The target was a DUF2283 domain-containing protein from Anaerolineae, possibly represented here by a single domain. Its site consisted of several β-strands and adjoining loops, presenting both aromatic and charged side chains.

Target sequence: MVQQLLITNHTITFDYDTLQDMLYILFEPVTGATFYEDVPDMPGIMRRYRAEDERLIGITAHNVKDRLPPGKSPEQAVRQLAQSLVEQLI

The starting binder was a helical minibinder of 69 residues: MSELEKLELKLYDLAVEIKKSGYKSKELKEEFEKVQKKFAKVAAKLGDEEAQKKTARIDKLMYTYGIVL

Structure prediction before any mutation:
Amino acid sequence: MVQQLLITNHTITFDYDTLQDMLYILFEPVTGATFYEDVPDMPGIMRRYRAEDERLIGITAHNVKDRLPPGKSPEQAVRQLAQSLVEQLI
Amino acid sequence: MSELEKLELKLYDLAVEIKKSGYKSKELKEEFEKVQKKFAKVAAKLGDEEAQKKTARIDKLMYTYGIVL
């Protein structure tokens, strides 16, 4: 389910795919071909770029279940993970 | 065969090899990442309907194989 984060005056979307255990964070809509690059020292975390101009448009994470903070509802835990990744990688 | 077709075929071959390796080969994942980036840049430059169809097929390939780069 697609959800939103408000950071400063920008809305960022995130979507947790429970079937593949992947979190997709997007700073803007995907409108064309994209590519991914690993984040050094963060296995399973990658930046997503628009291929046309290499603009950073998102963050993608796998093995999300193993990264979730304890003591929260699943929805709150995923939201906190998404916020944390954005803060670390922008 | 066009450059985009060659890259598409390579990505399919690499996806098969990644699955056969049990997702344990860093070298295969790195090669997939490099080829996928080149594929995406070529597809974006072409921008035609065929390039968009191939882009969608590769997006589906990555999802189906559970490939995280």
């Amino acid at each position: 389910m697609v959800q939103q984060l408000l950071i400063t005056n920008h809305t960022i979307t995130f979507d947790y795919d429970t079937l593949q255990d992947m979190l997709y964070i997007l700073f803007e809509p995907v409108t064309g071909a994209t590519f991914y690059e690993d984040v050094p020292d963060m296995p399973g975390i990658m930046r997503r770029y628009r291929a046309e101009d290499e603009r950073l448009i998102g963050i993608t994470a796998h093995n999300v279940k193993d990264r979730l903070p304890p003591g929260k509802s699943p929805e709150q835990a995923v939201r906190q993970l998404a916020q944390s990744l954005v803060e670390q990688l922008i | 065969m066009s450059e985009l077709e060659k890259l598409e075929l390579k990505l399919y071959d690499l996806a098969v090899e990644i699955k056969k390796s049990g997702y344990k080969s860093k070298e295969l994942k790195e090669e997939f990442e490099k080829v996928q980036k080149k594929f995406a840049k070529v597809a974006a430059k072409l921008g035609d309907e065929e390039a968009q169809k191939k882009t969608a097929r590769i997006d589906k390939l990555m999802y189906t194989y559970g490939i995280v780069l």

The binder met the site with its second and third helices and its terminal loop. All structures and all gains or losses in binding came from computation, and none was checked experimentally. Each round edited the best design so far, called the parent. Residues below belong to the binder unless assigned to the target.

## Round 1

A44Q/T55K/L69Q changed three packing residues: A44 (helix 2) lay against target A51 and E52, T55 (helix 3) against target A33, and the terminal L69 against target M46. The variant was predicted to bind far more weakly and was discarded. It had no reliable pose, but longer polar side chains may have suited these largely nonpolar contacts poorly.

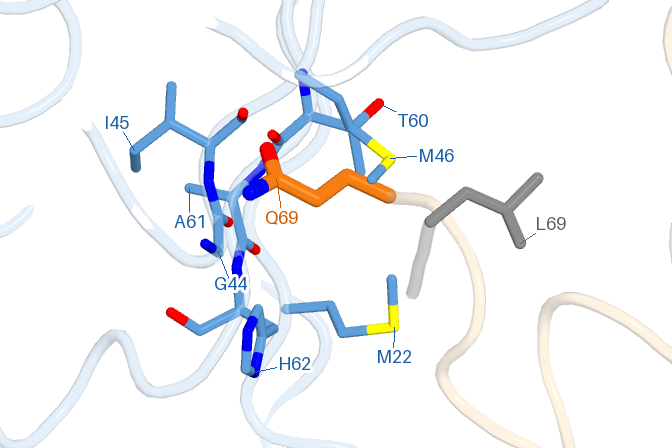
L69Q overlaid on the parent's pose near target M22, M46 and H62, with the old side chain gray, the new one orange and target residues blue. In every panel, a dashed line is a polar contact in that particular model; a bond that most other predictions lack is treated as absent in the text.

## Round 2

E33D/A40P/M62F came next. In helix 2, E33 hydrogen-bonded to the backbone of target D38 and A40 grazed target residues 33–35; in helix 3, M62 rested on target Y36. Predicted binding was much weaker, with no dependable placement. Proline lacks the amide hydrogen a helix needs and may have distorted helix 2.

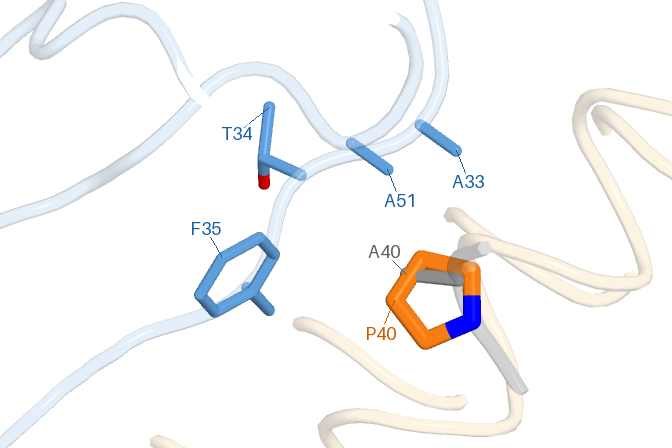
A40P beside target A33, T34, F35 and A51.

## Round 3

E33A/Q36L/Q52V removed an acid lying near the similarly charged target D38. Q36 (helix 2) had touched target F35 and hydrogen-bonded to the backbone of target T34, while Q52 (helix 3) had no lasting contact. This design was predicted to bind more tightly and became the parent. L36 packed against target F35 and Y36, and A40 settled onto target A33, T34 and F35. Reduced repulsion and closer packing could both have contributed.

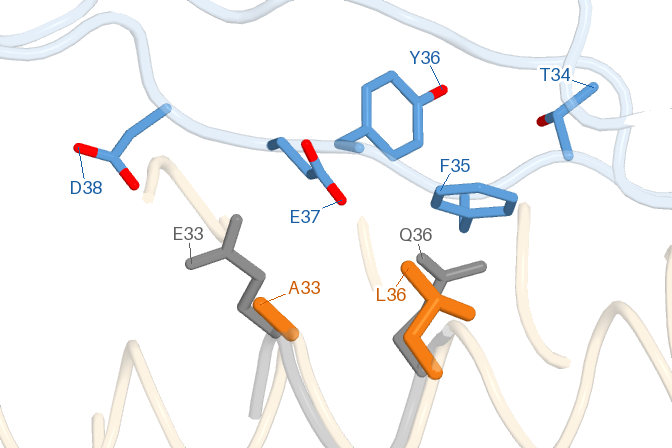
Q36L and E33A along target T34 to D38.

## Round 4

K37Y/L69M replaced a helix 2 lysine that lay on target F35 and formed salt bridges with target E37 and E54, together with the leucine touching target Y36 and M46. Predicted binding fell sharply, so the parent was kept. No convincing complex emerged, possibly because tyrosine could not balance the two acids.

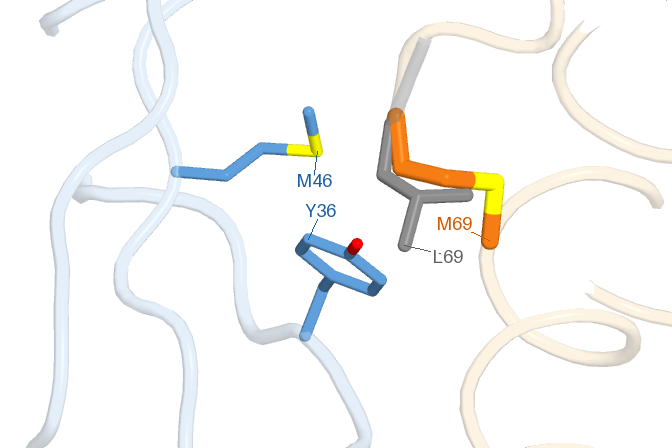
L69M overlaid on the parent's pose near target Y36 and M46.

## Round 5

In L36F/K41L/M62L, L36 and M62 had both contacted target Y36, and K41 (helix 2) had formed a salt bridge with target E54. The result was far weaker predicted binding. F36 and L62 kept their predecessors' partners, but L41 touched only target A51, and A40 lost part of its packing. The missing salt bridge was a plausible cause.

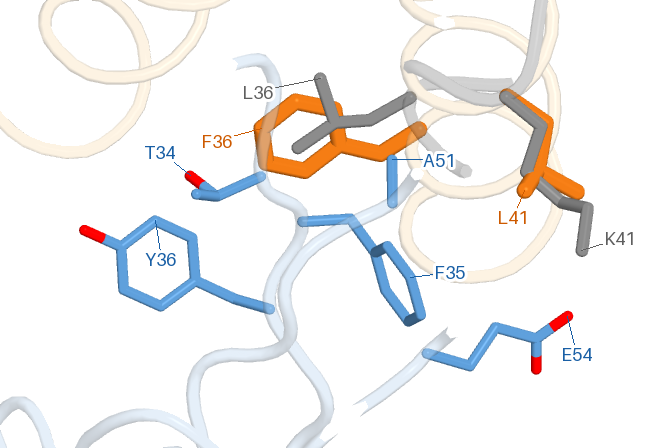
L36F and K41L with target F35, Y36, A51 and E54.

## Round 6

K26D/K41H/Y63H altered the noncontacting K26, the lysine paired with target E54, and a helix 3 tyrosine hydrogen-bonded to target D17 and Q20. It was predicted to bind much more weakly. H63 scarcely reached those partners. H41 hydrogen-bonded to target E54, but a mostly neutral histidine was probably a poor substitute for a positive charge.

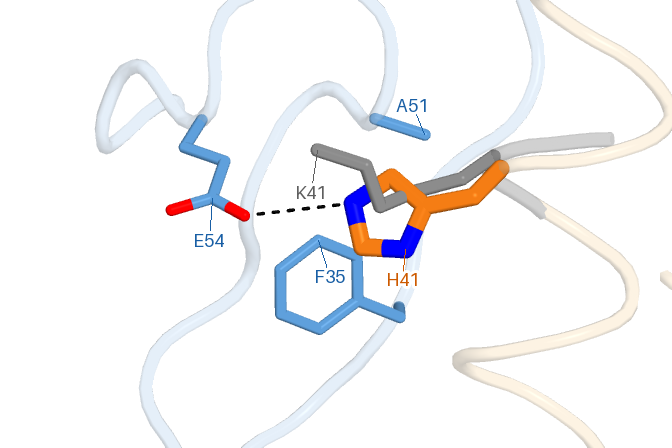
K41H with target F35, A51 and E54.

## Round 7

K37L/A44L/M62P changed the lysine bridging target E37 and E54, the alanine against target A51 and E52, and the methionine on target Y36. Predicted binding was far weaker, and the pose was uncertain. Lost charge pairing or a proline within helix 3 could each have been responsible.

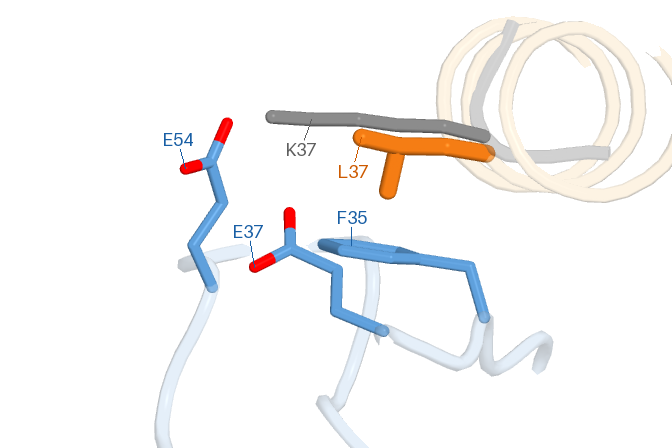
K37L overlaid on the parent's pose near target F35, E37 and E54.

## Round 8

A40F/K41Y put aromatic rings in place of the alanine against target residues 33–35 and the lysine paired with target E54. The design was predicted to bind far more weakly and could not be placed reliably. The space occupied by a methyl group was probably too small for phenylalanine.

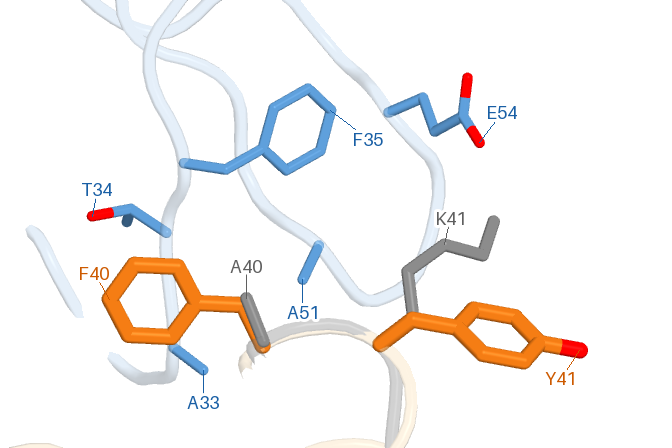
A40F and K41Y overlaid on the parent's pose near target A33, F35 and E54.

## Round 9

L36V/K37L/A40Y changed three helix 2 residues that all touched target F35. Much weaker binding was predicted, with no trustworthy pose. Crowding at position 40 and the loss of K37's salt bridges were both likely costs.

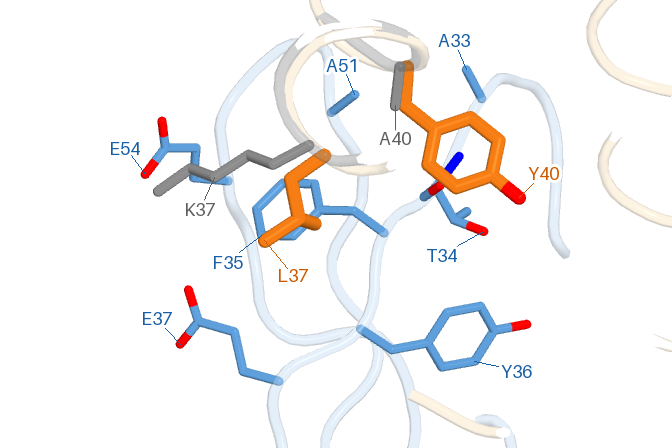
A40Y and K37L overlaid on the parent's pose near target F35, E37 and E54.

## Round 10

L36M/A40Y/A44Y replaced the leucine on target F35 and Y36 and the alanines facing target residues 33–35 and 51–52. Predicted binding was again far weaker, and no clear arrangement was found. Both interface lysines remained, suggesting that added bulk could be enough to disrupt this face.

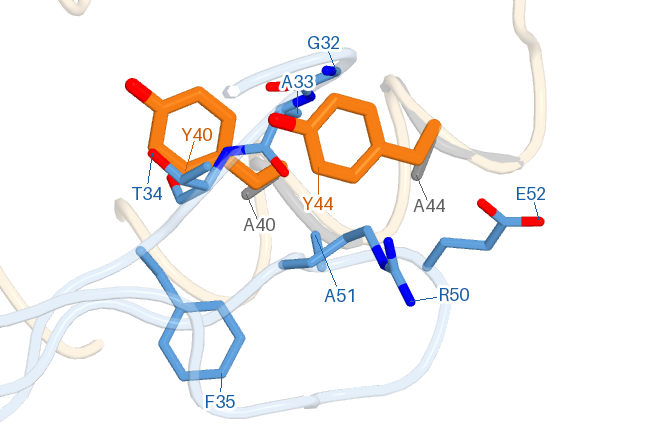
A40Y and A44Y overlaid on the parent's pose near target F35, A51 and E52.

## Round 11

K37I/K41E exchanged both lysines paired with the acidic patch of target E37 and E54. This variant was predicted to bind much more weakly. It lacked a credible pose, but since only these positions changed, at least one evidently mattered. Glutamate probably turned attraction into repulsion.

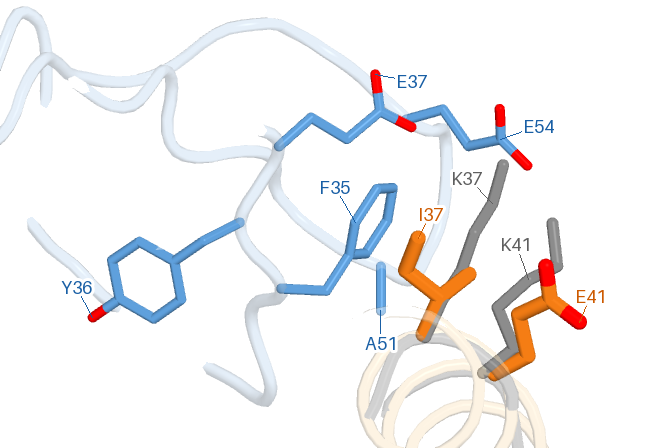
K37I and K41E overlaid on the parent's pose near target F35, E37 and E54.

## Round 12

K37D/A44L/Y63H altered residues contacting, respectively, the target's acidic patch, target A51 and E52, and target D17 and Q20. Predicted binding dropped steeply, leaving the pose unresolved. An aspartate facing two glutamates was one likely liability.

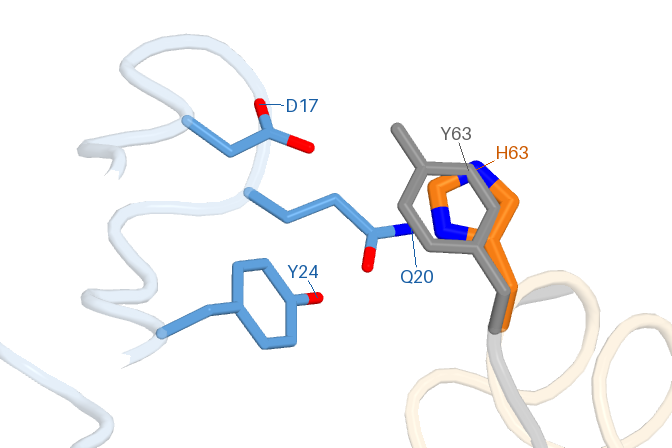
Y63H overlaid on the parent's pose near target D17, Q20 and Y24.

## Round 13

D59N/Y63W/L69R changed a helix 3 aspartate that brushed target R48, the tyrosine at target D17 and Q20, and the leucine on target Y36 and M46. Binding was predicted to be far weaker. Without a reliable pose the cause was unclear, although arginine seemed ill-suited to that nonpolar patch.

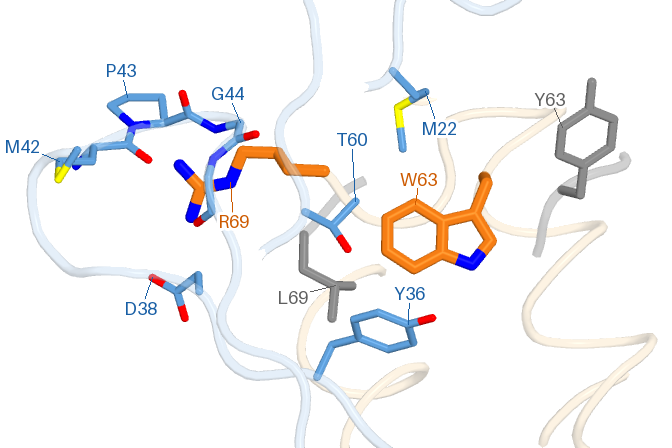
Y63W and L69R overlaid on the parent's pose near target M22, Y36 and D38.

## Round 14

A40G/K41M/Y63G removed the side chains touching target residues 33–35 and target D17 and Q20, and neutralized the partner of target E54. Predicted binding was much weaker, with no settled pose, and the round 3 design remained the parent. Beyond the lost charge, the glycines may have destabilized both helices.

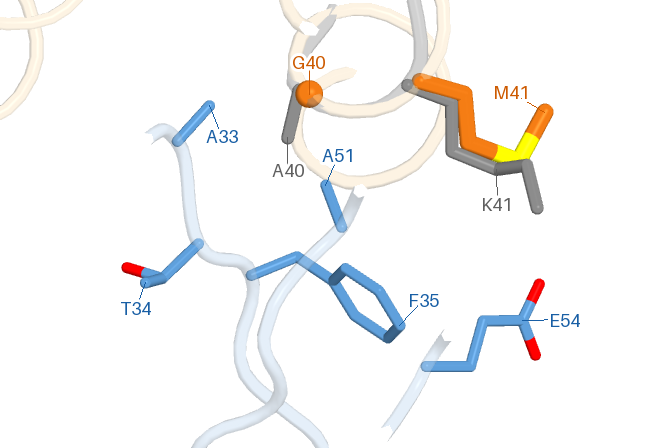
A40G and K41M overlaid on the parent's pose near target A33, F35 and E54.

## Round 15

Y63A/V68S shortened the tyrosine bonded to target D17 and Q20 and replaced a loop valine packed against target M22 and H62. Predicted binding was stronger, and both edits were carried forward. A63 still touched target Q20, S68 met target G44 and H62, and K41 gained a hydrogen bond to the backbone of target A51. Smaller side chains may have let the binder reseat, although K37 lost its bridge to target E37.

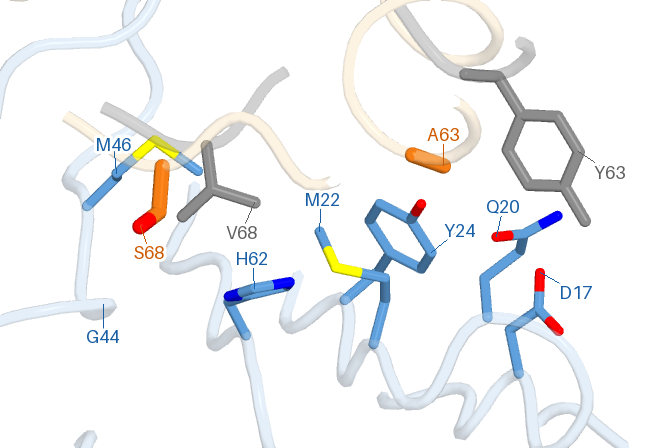
Y63A and V68S with target D17, Q20, M22, G44 and H62.

## Round 16

L36Q/A51G/D59T restored the original glutamine where leucine had touched target F35 and Y36. In helix 3, A51 had packed against target G32 and A33, and D59 by now hydrogen-bonded to target Y36 and paired with target R48. The design was predicted to bind more tightly and became the parent.

Q36 kept the packing and added a hydrogen bond to the backbone of target Y36, while G51 made only slight contact. T59 gave up the salt bridge but kept the hydrogen bond and gained packing against target Y24. K37 regained target E37. Side chains able both to pack and to hydrogen-bond apparently suited this region, though no edit was isolated.

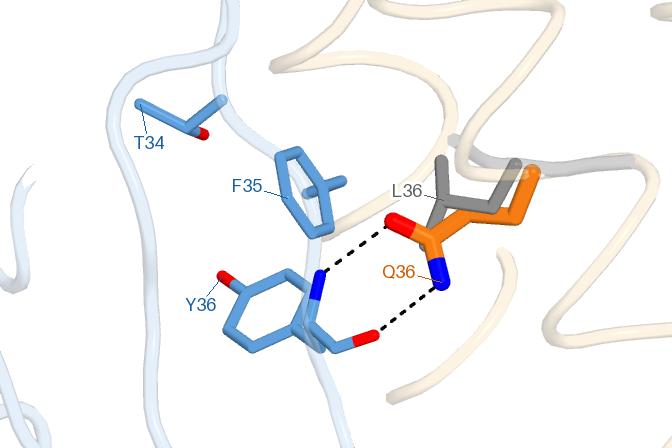
L36Q beside target T34, F35 and Y36.

## Round 17

K37L/A44L replaced the lysine on target F35, E37 and E54 and an alanine that now only skimmed target A33 and A51. Far weaker binding was predicted, and the edits were dropped. The binder shifted, neither leucine held a contact, and K41 lost its packing. K37 may have been holding helix 2 in position, although added bulk at 44 could also have displaced it.

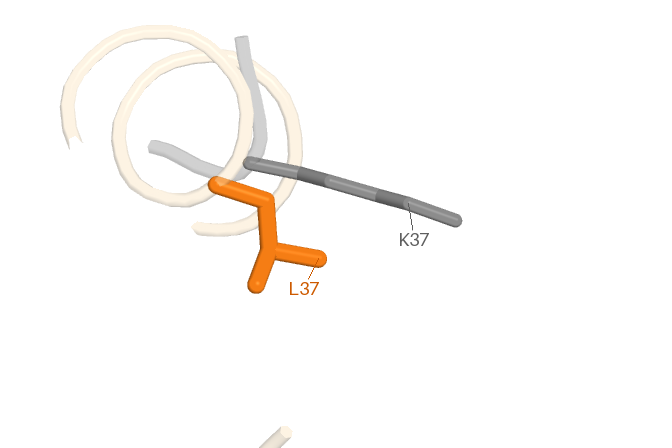
K37L, with the parent binder overlaid on the variant's pose.

## Round 18

Q36F/A43Q/D48R changed the glutamine bonded to target Y36, a helix 2 alanine grazing target A33, and a helix 3 aspartate touching target T31 near target E52. It was predicted to bind much more weakly and had no dependable pose. Removing a like-charge pairing did not compensate, perhaps because all three replacements were larger.

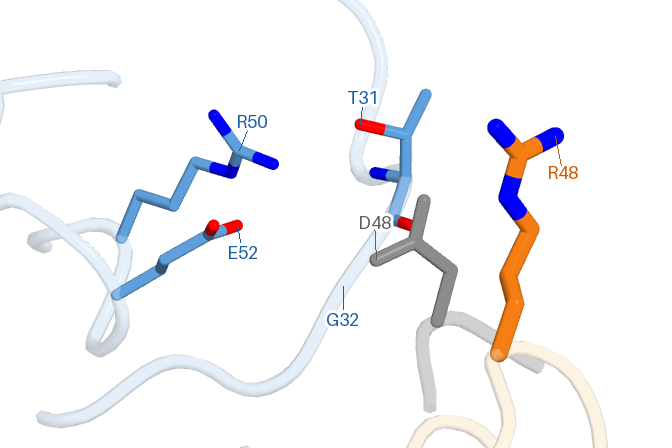
D48R overlaid on the parent's pose near target T31, R50 and E52.

## Round 19

M62L/A63F altered the methionine on target Y36 and M46 and the alanine on target Q20. Predicted binding was weaker, so the parent stood. F63 packed widely, including against target M22, Y24 and M46, but L62 lost target M46, T59 lost target Y24, and K37 lost target E37. The ring may have gained its contacts at the expense of the wider fit.

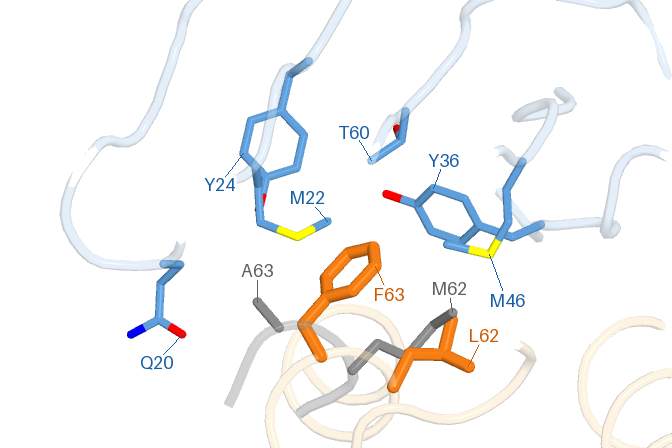
A63F and M62L with target Q20, M22, Y24, Y36 and M46.

## What the predictions favored

The best design came from round 16 and carried E33A/A51G/Q52V/D59T/Y63A/V68S. It was predicted to bind far more tightly than the starting binder, with a confidently modelled interface.

Final sequence: MSELEKLELKLYDLAVEIKKSGYKSKELKEEFAKVQKKFAKVAAKLGDEEGVKKTARITKLMATYGISL

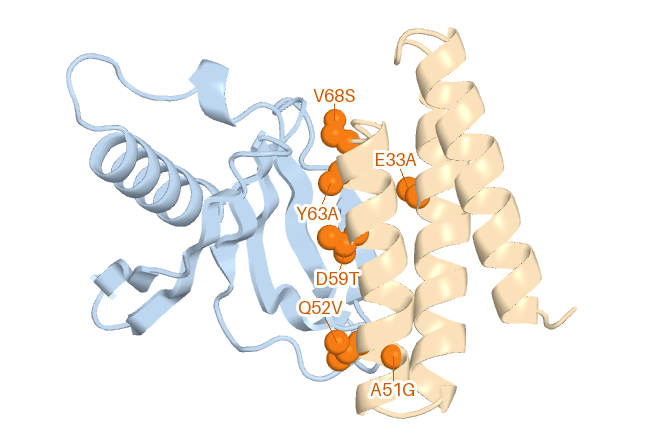
The final complex, with the target pale blue, the binder pale orange and side chains differing from the start as orange spheres.

Because edits came in groups, preferences at single positions remained inferences. The predictions favored lysines at 37 and 41 facing target E37 and E54, and a small alanine at 40 against target F35. Along target residues 33–36, they favored side chains combining packing with hydrogen bonding: Q36, T55 and T59. Nonpolar contact came from V52 on target residues 30–32, and from M62 and L69 on target Y36 and M46. Small residues, A63 and S68, suited the end of the interface near target Q20 and H62.

The changes to avoid, according to the predictions, were removing or reversing either lysine's charge, adding bulk at 40 or 44, placing large rings at 36 or 63, and introducing proline into the contacting helices.